Designing a minibinder for a Jatropha curcas Bet v I/Major latex protein

Target sequence: MAALIRENEVATAISPEKMFKVFVLEDSIIIPKIIPVIKSIEIIEGNGGPGTIKKTTFVEGSEVKYVKNRIDAIDKDNFIHNYTTIEGALWSDTLEKISYEIKLVPASNGGSIAKSVSKYYAKGDAKIDEEQIKAGEQQILTMFKVIETYLLANPDAY

Starting binder, 89 residues: GKPEIEVEAKDVRSALALDVPEDAIVKFEIVVEKKDAKLLGAQLKLLQLMFSNKIKVKSYEEDGKVVFKVRPKKKFVKYVARQAGVKVN

This is the structural model for those sequences.
């Protein structure tokens, strides 16, 4: 299956340990407290390891009602989190799935570099519009910036 | 015309307390210190994106503070309040 591939890097002053805790290990507890549009993150299948499916539910009135993400790989020691969005994205009529491969690399200032490879898989012969991808990337980045801003303003919170 | 109830509230607490229809537009201001504006602005921007811009937000700086003018429907005021640090049950 051919995929459109996007690569991104985001530098942050947040340590790789805290980034992994907040976004991966304790996201179901932490993320809904920081991001008001996220009502819940729930494990609906599995135990937190590879094969686990997490459902993120957004509040009523949101354009995106929910997404389901399957954990493909998780490695706490190397800060690796690979997952696939398998259901619920706004453009699910043109995409079958989106896979993400994420690694957090320690930075010299005590922060992290989040390196990501995103693979967008079209349904059948559907054409993937790069402007739609950029819009989705803007939403993800905005969500990250909210969490980053919160953590920098509240260094002892988590 | 269409029923377009718009009311003004002094602040987020007053907006939460208003006895108005859930579809009414509630206009109010949130005033924060400059140091707090970055987080609130980012959170309000996310709300705008996720609600297809049905929550309108404008901001400007005044006397070393940042003023956010917001126009959510009454039913969404609680999500704005959570970002402003106001407890909602």

The target is a Bet v I/Major latex protein domain-containing protein, possibly one domain of it. The site combines a helical face, including Thr142, Met143, Val146, Thr149 and Tyr150, with Phe58 and the loops at Ile35–Val37 and Val59–Glu63. The binder's helix 2 spans this site, while its helix 3 meets the loops. All structures and outcomes here are computed, with no experiment behind them.

Each mutant is made from, and compared with, the best design so far, called the parent sequence. Changed residues belong to the binder, and the residues they contact belong to the target.

1. Is binding diminished by L47V, L49M, R82H and Q83E together? Leu47 rests on Val37, Leu49 on Thr142 and Gln83 on Pro36, while Arg82 has no steady partner. Yes, predicted binding is diminished. Met49 adds Gln138 and Gln139, and His82 and Glu83 meet Pro36, but Val47 only grazes Val37 and the binder's Phe51 leaves Val59. Thinner loop packing may outweigh the gains.

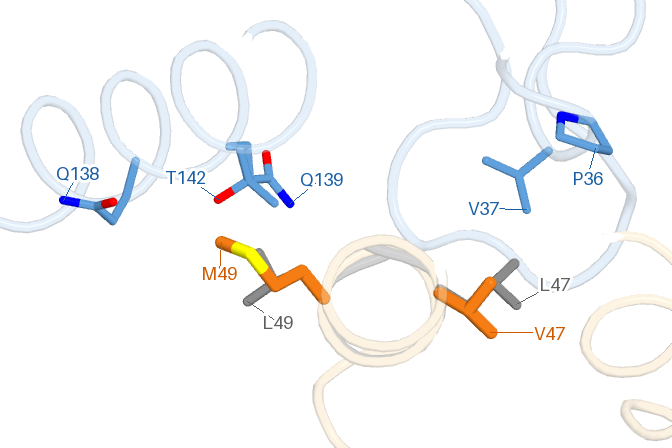
L49M and L47V near the target's Val37, Gln139 and Thr142, with old side chains gray, new ones orange and target residues blue. Dashes in these pictures mark polar contacts in a single prediction; some don't hold up in repeat predictions, and the text doesn't count them.

2. Tyr79, in helix 3, lies against Val59. If we introduce Y79R, should we expect improvement? Yes, improvement is expected. Arginine keeps Val59 and hydrogen-bonds to the backbone of Pro36, so its long, polar-tipped chain probably helps by engaging both loops. This mutant becomes the parent sequence.

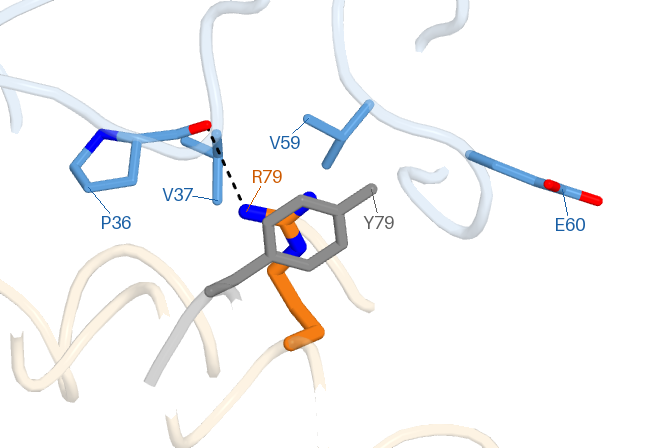
Y79R beside the target's Pro36 and Val59.

3. Phe51, in helix 2, covers Val59, Gly61 and Ser62. Does F51A lose or gain affinity? Neither, by prediction, so the parent sequence stays. Alanine just brushes Gly61 and Glu63, while the binder's Val12 and Arg13 arrive at Pro36. Either the ring contributes little or these new contacts compensate.

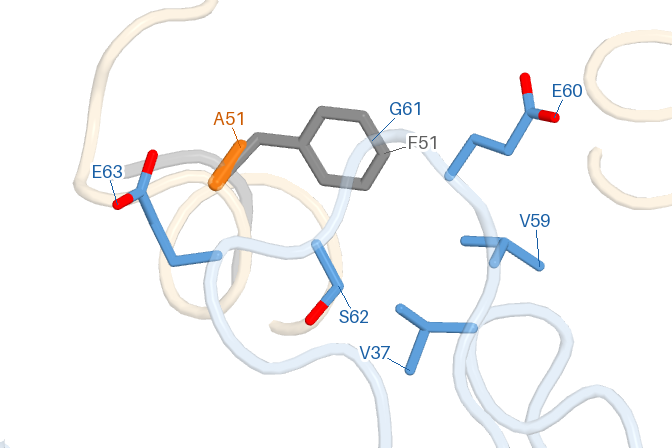
F51A at the target's Val59–Glu63 loop.

4. Leu39 touches Thr149 and Tyr150, and Leu46 nestles among Ile35, Val37, Thr142, Met143 and Val146. Arg79 bonds to Pro36 and touches Val59, while Arg82 skims Pro36. With L39A, L46P, R79S and R82L, does the binder hold on differently? Yes, its predicted hold is far weaker. No reliable placement emerges. Proline could disrupt helix 2 at its best-packed position, though the other changes may share the blame.

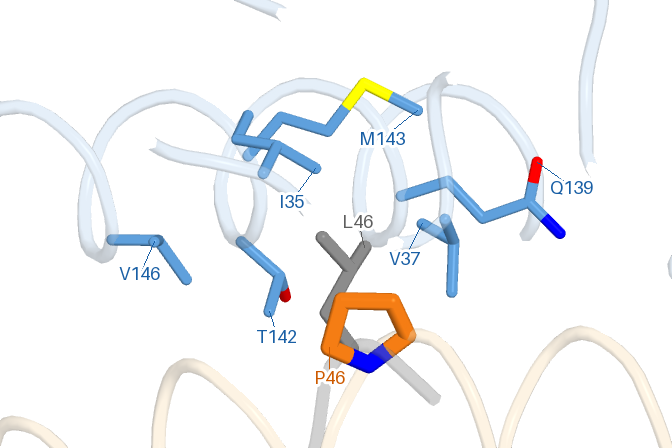
L46P near the target's Ile35, Met143 and Val146, with the mutant overlaid on the parent's pose.

5. Leu49 now lies along Gln138, Gln139 and Thr142, its backbone hydrogen-bonded to Gln139. Is L49Y likely to hurt the interaction? Yes, it is predicted to hurt. Tyrosine keeps Gln139 and Thr142 but loses Gln138 and the hydrogen bond, and the binder's Met50 leaves Met143. The broad ring seems to fit this helical surface less well than leucine.

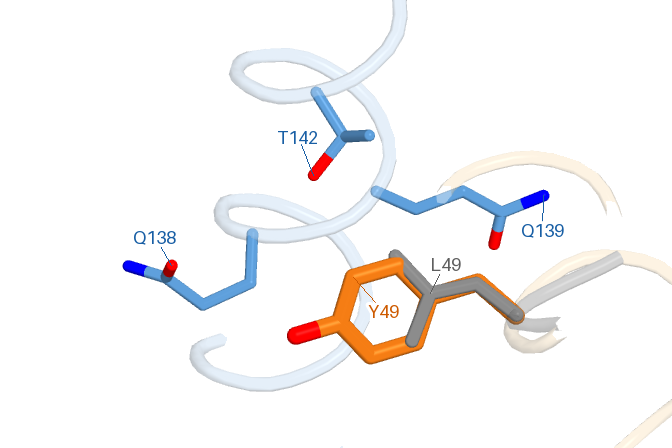
L49Y against the target's Gln138, Gln139 and Thr142.

6. Is binding diminished by R79M, which replaces the arginine contacting Pro36 and Val59? Yes, computed binding declines. Methionine packs against Val37 and Val59 but cannot donate a hydrogen bond to Pro36. This supports the idea that arginine's polar tip matters in this parent sequence.

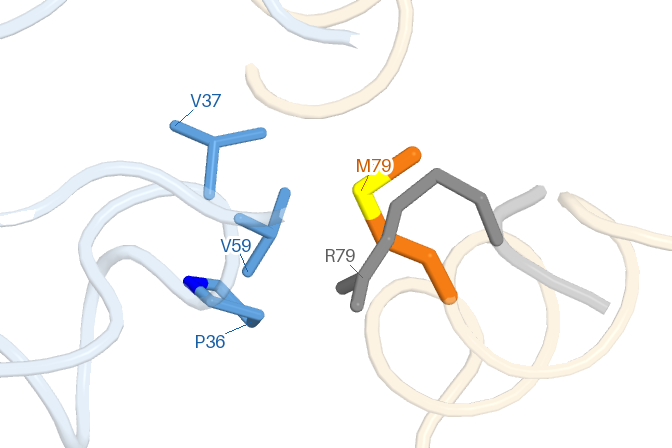
R79M beside the target's Pro36, Val37 and Val59.

7. Leu46 sits between the Ile35–Val37 loop and the target helix, Leu49 by Gln139, Phe51 on the Val59 loop and Gln83 on Pro36. Should L46V, L49S, F51K and Q83W improve the binder? No, expect a large decline. The pose shifts, Val46 retains only Thr142 and Met143, and Trp83 finds no steady partner. Ser49 bonds to Gln139 and Lys51 to the Glu60 backbone, but these bonds apparently cannot replace the lost packing.

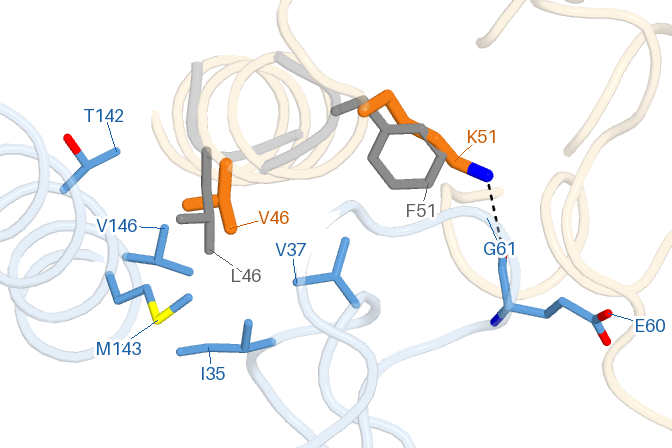
L46V and F51K among the target's Val37, Glu60, Gly61 and Met143.

8. Does F51E, which puts an acid in place of the ring on Val59, Gly61 and Ser62, lose or gain affinity? Predicted affinity is about the same. Glu51 lies near the like-charged Glu63, the pose shifts, and the binder's Met50 loses its backbone bond to Glu63. New contacts from the binder's Val12, Arg13 and Gln43 around Pro32 and Pro36 may offset this.

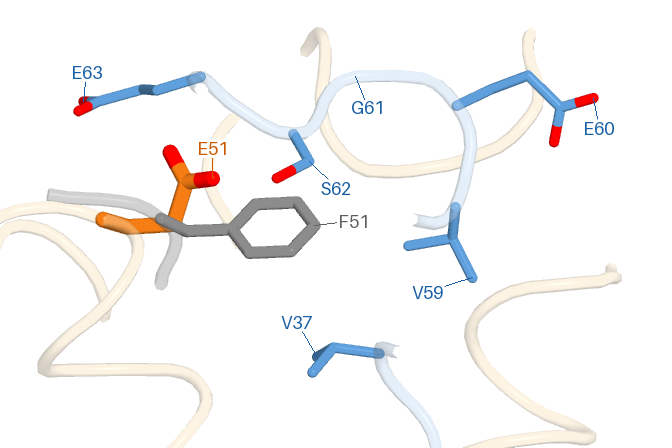
F51E near the target's Gly61 and Glu63.

9. If F51W enlarges the ring over Val59, Gly61 and Ser62, does the binder hold on differently? Not really; the modelled hold is much as before. Tryptophan keeps Gly61 and Ser62 but loses Val59, while the binder's Arg13 bonds to the backbones of Pro32 and Ile35. Extra bulk appears to buy nothing here.

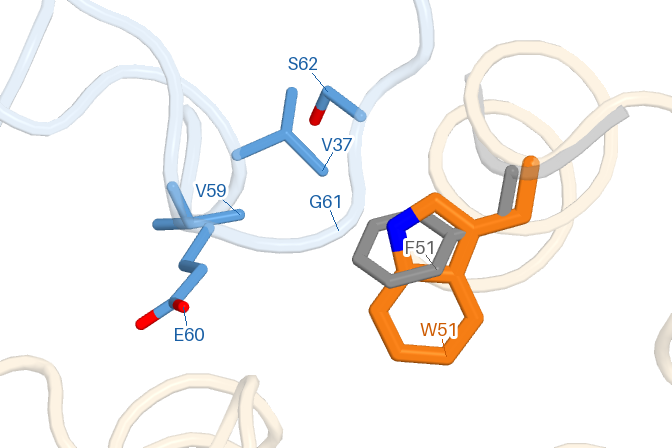
F51W beside the target's Val59, Gly61 and Ser62.

10. Lys38 touches Thr149, while Gln43 touches Val146 and bonds to the Ile34 backbone. Leu46 lies between Ile35 and Met143, and Phe51 on the Val59 loop. Are K38R, Q43K, L46M and F51I likely to hurt? Yes, the predicted interaction suffers. Arg38 keeps Thr149, and Met46 keeps leucine's partners and adds Pro36. Lys43 trades the Ile34 bond for Pro36 packing, Ile51 retains only Gly61, and the binder's Met50 leaves Phe58. These mixed effects single out no cause.

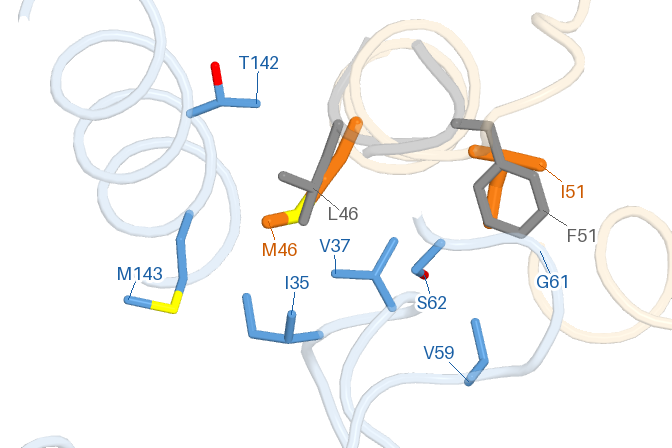
L46M and F51I among the target's Ile35, Val37, Gly61 and Met143.

11. Is binding diminished when F51V shrinks the side chain covering Val59, Gly61 and Ser62? No, predicted binding is essentially undiminished. Valine scarcely reaches Gly61 and Ser62, and the binder's Val12 and Arg13 again engage the target around Pro36. Position 51 seems tolerant, perhaps because the binder can make up contacts elsewhere.

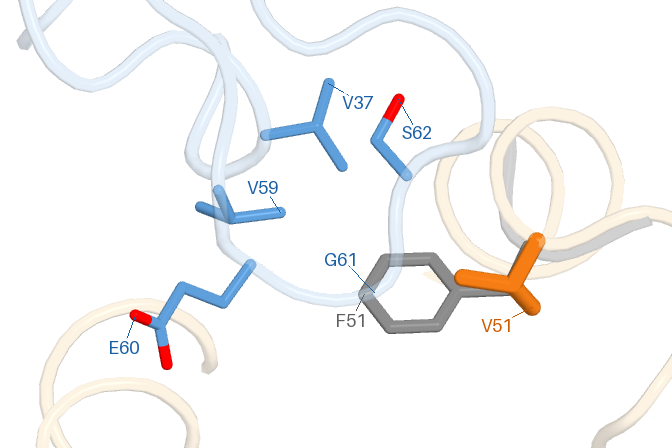
F51V near the target's Gly61 and Ser62.

12. Leu39 meets Thr149 and Tyr150, Leu46 the hydrophobic patch around Met143, Phe51 the Val59 loop, and Arg79 both Pro36 and Val59. Should we expect improvement from L39I, L46R, F51L and R79V? No, a steep decline is expected. The binder adopts another pose, with Arg46 bonded to the Ile34 backbone and away from Met143. Ile39 loses steady contact, Leu51 moves to Val37, and Val79 keeps only Val59. Charge at position 46 is a plausible cause, though this mutant cannot isolate it.

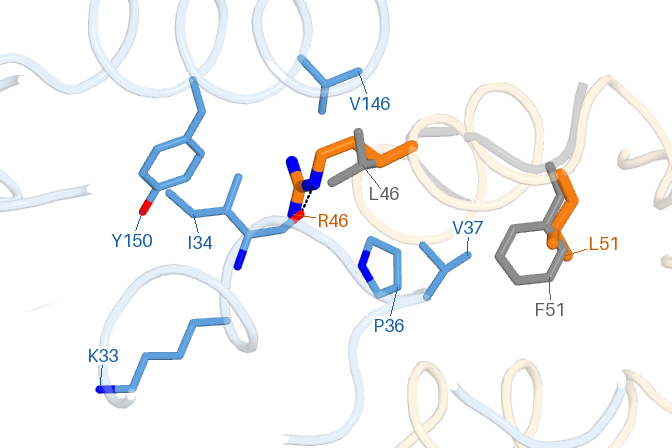
L46R and F51L near the target's Ile34, Pro36 and Val37, with the parent overlaid on the mutant's pose.

13. Lys38 touches Thr149, Leu49 spans Gln138, Gln139 and Thr142, and Arg79 and Gln83 contact Pro36. Do K38Q, L49Q, R79K and Q83Y lose or gain affinity? They lose a great deal of predicted affinity. Gln38 keeps Thr149 and Tyr83 adds Val37, but Gln49 retains only Thr142, with a hydrogen bond, and Lys79 bonds to the Glu60 backbone instead of Pro36. Positions 49 and 79 are reasonable suspects, since single changes at each also hurt.

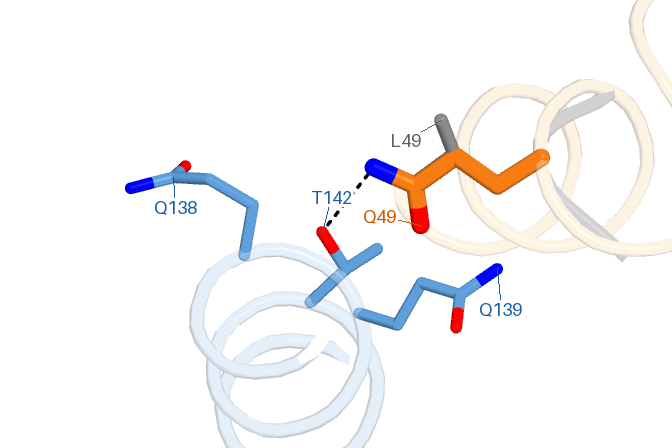
L49Q beside the target's Gln138, Gln139 and Thr142.

14. Leu46 is surrounded by Ile35, Val37, Thr142, Met143 and Val146. With L46R alone, does the binder hold on differently? Yes, its computed hold is far poorer. The mutant cannot be placed with confidence. Burying a long, charged side chain among these largely nonpolar neighbours is probably too costly.

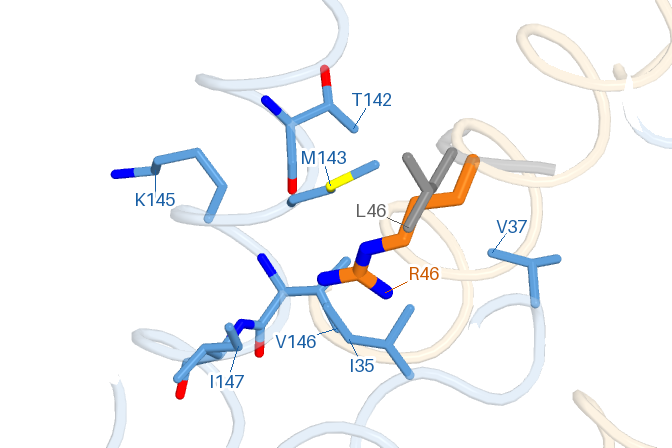
L46R near the target's Ile35, Val37 and Met143, with the mutant overlaid on the parent's pose.

15. Ala42, a turn before Leu46 in helix 2, touches Val146. Is A42L likely to hurt the interaction? No, it is predicted to help. Leucine also reaches Lys145 and Thr149, probably filling space that alanine leaves open. The binder's Val12 and Arg13 gain contacts too, while Arg79 lets go of Pro36 and Val59. This mutant becomes the parent sequence.

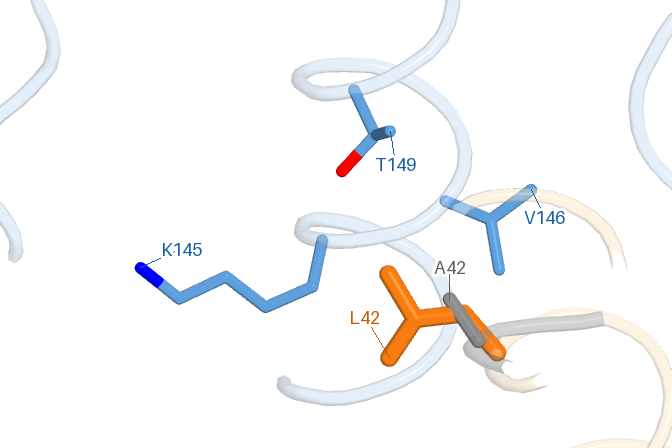
A42L against the target's Lys145, Val146 and Thr149.

16. Gln43 bonds to the Ile34 backbone and touches Pro36 and Val146, and the loop residue Ser52 bonds to Glu63. Arg79 and Gln83 now lack steady partners. Is binding diminished by Q43K, S52G, R79Y and Q83S? No, predicted binding is enhanced. Lys43 keeps Pro36 and Val146 without the bond, Gly52 and Ser83 barely reach the target, and the binder's Val12 and Arg13 withdraw. Tyr79 regains Val59 and the binder's Phe76 returns to Gly61. Restored helix 3 packing may explain the gain, but no change can be credited alone. All four are kept.

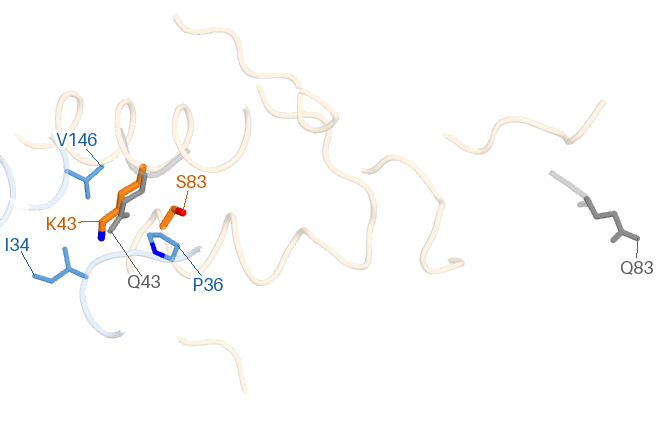
Q43K and Q83S near the target's Ile34, Pro36 and Val146.

That mutant is the best overall, with a confidently modelled interface and far better predicted binding than the start. It carries A42L, Q43K, S52G and Q83S, with position 79 back to tyrosine.

Final binder: GKPEIEVEAKDVRSALALDVPEDAIVKFEIVVEKKDAKLLGLKLKLLQLMFGNKIKVKSYEEDGKVVFKVRPKKKFVKYVARSAGVKVN

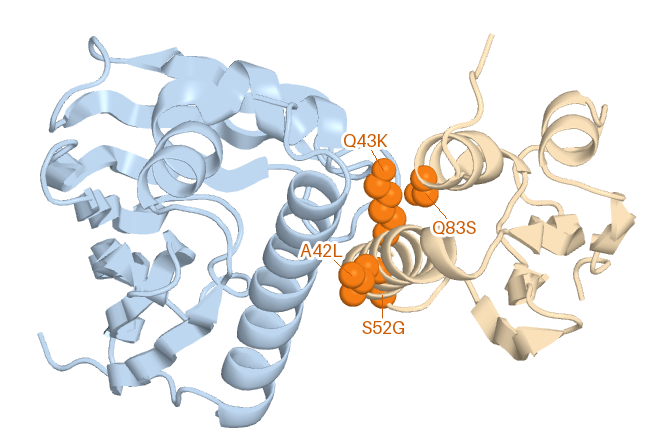
The final complex, with the target pale blue, the binder pale orange and side chains that differ from the start as orange spheres.

For this target, the predictions favor a largely hydrophobic face on the binder's helix 2. Leu46 belongs between the target's Ile35–Val37 loop and Met143, Leu42 against Lys145 and Val146, and Leu49 along Gln138, Gln139 and Thr142. The binder's Leu39 and Met50 extend this face to Tyr150 and Phe58, though neither is tested alone.

Binder position 79 depends on context: arginine is favored while it bonds to the target's Pro36, but tyrosine on Val59 features in the best design. Position 51 accepts small, large and acidic side chains without gain. The predictions argue against arginine at 46, tyrosine at 49 and methionine in place of a hydrogen-bonded Arg79. Proline, valine and methionine at 46 and small or polar residues at 49 also warrant caution, although they appear only alongside other changes.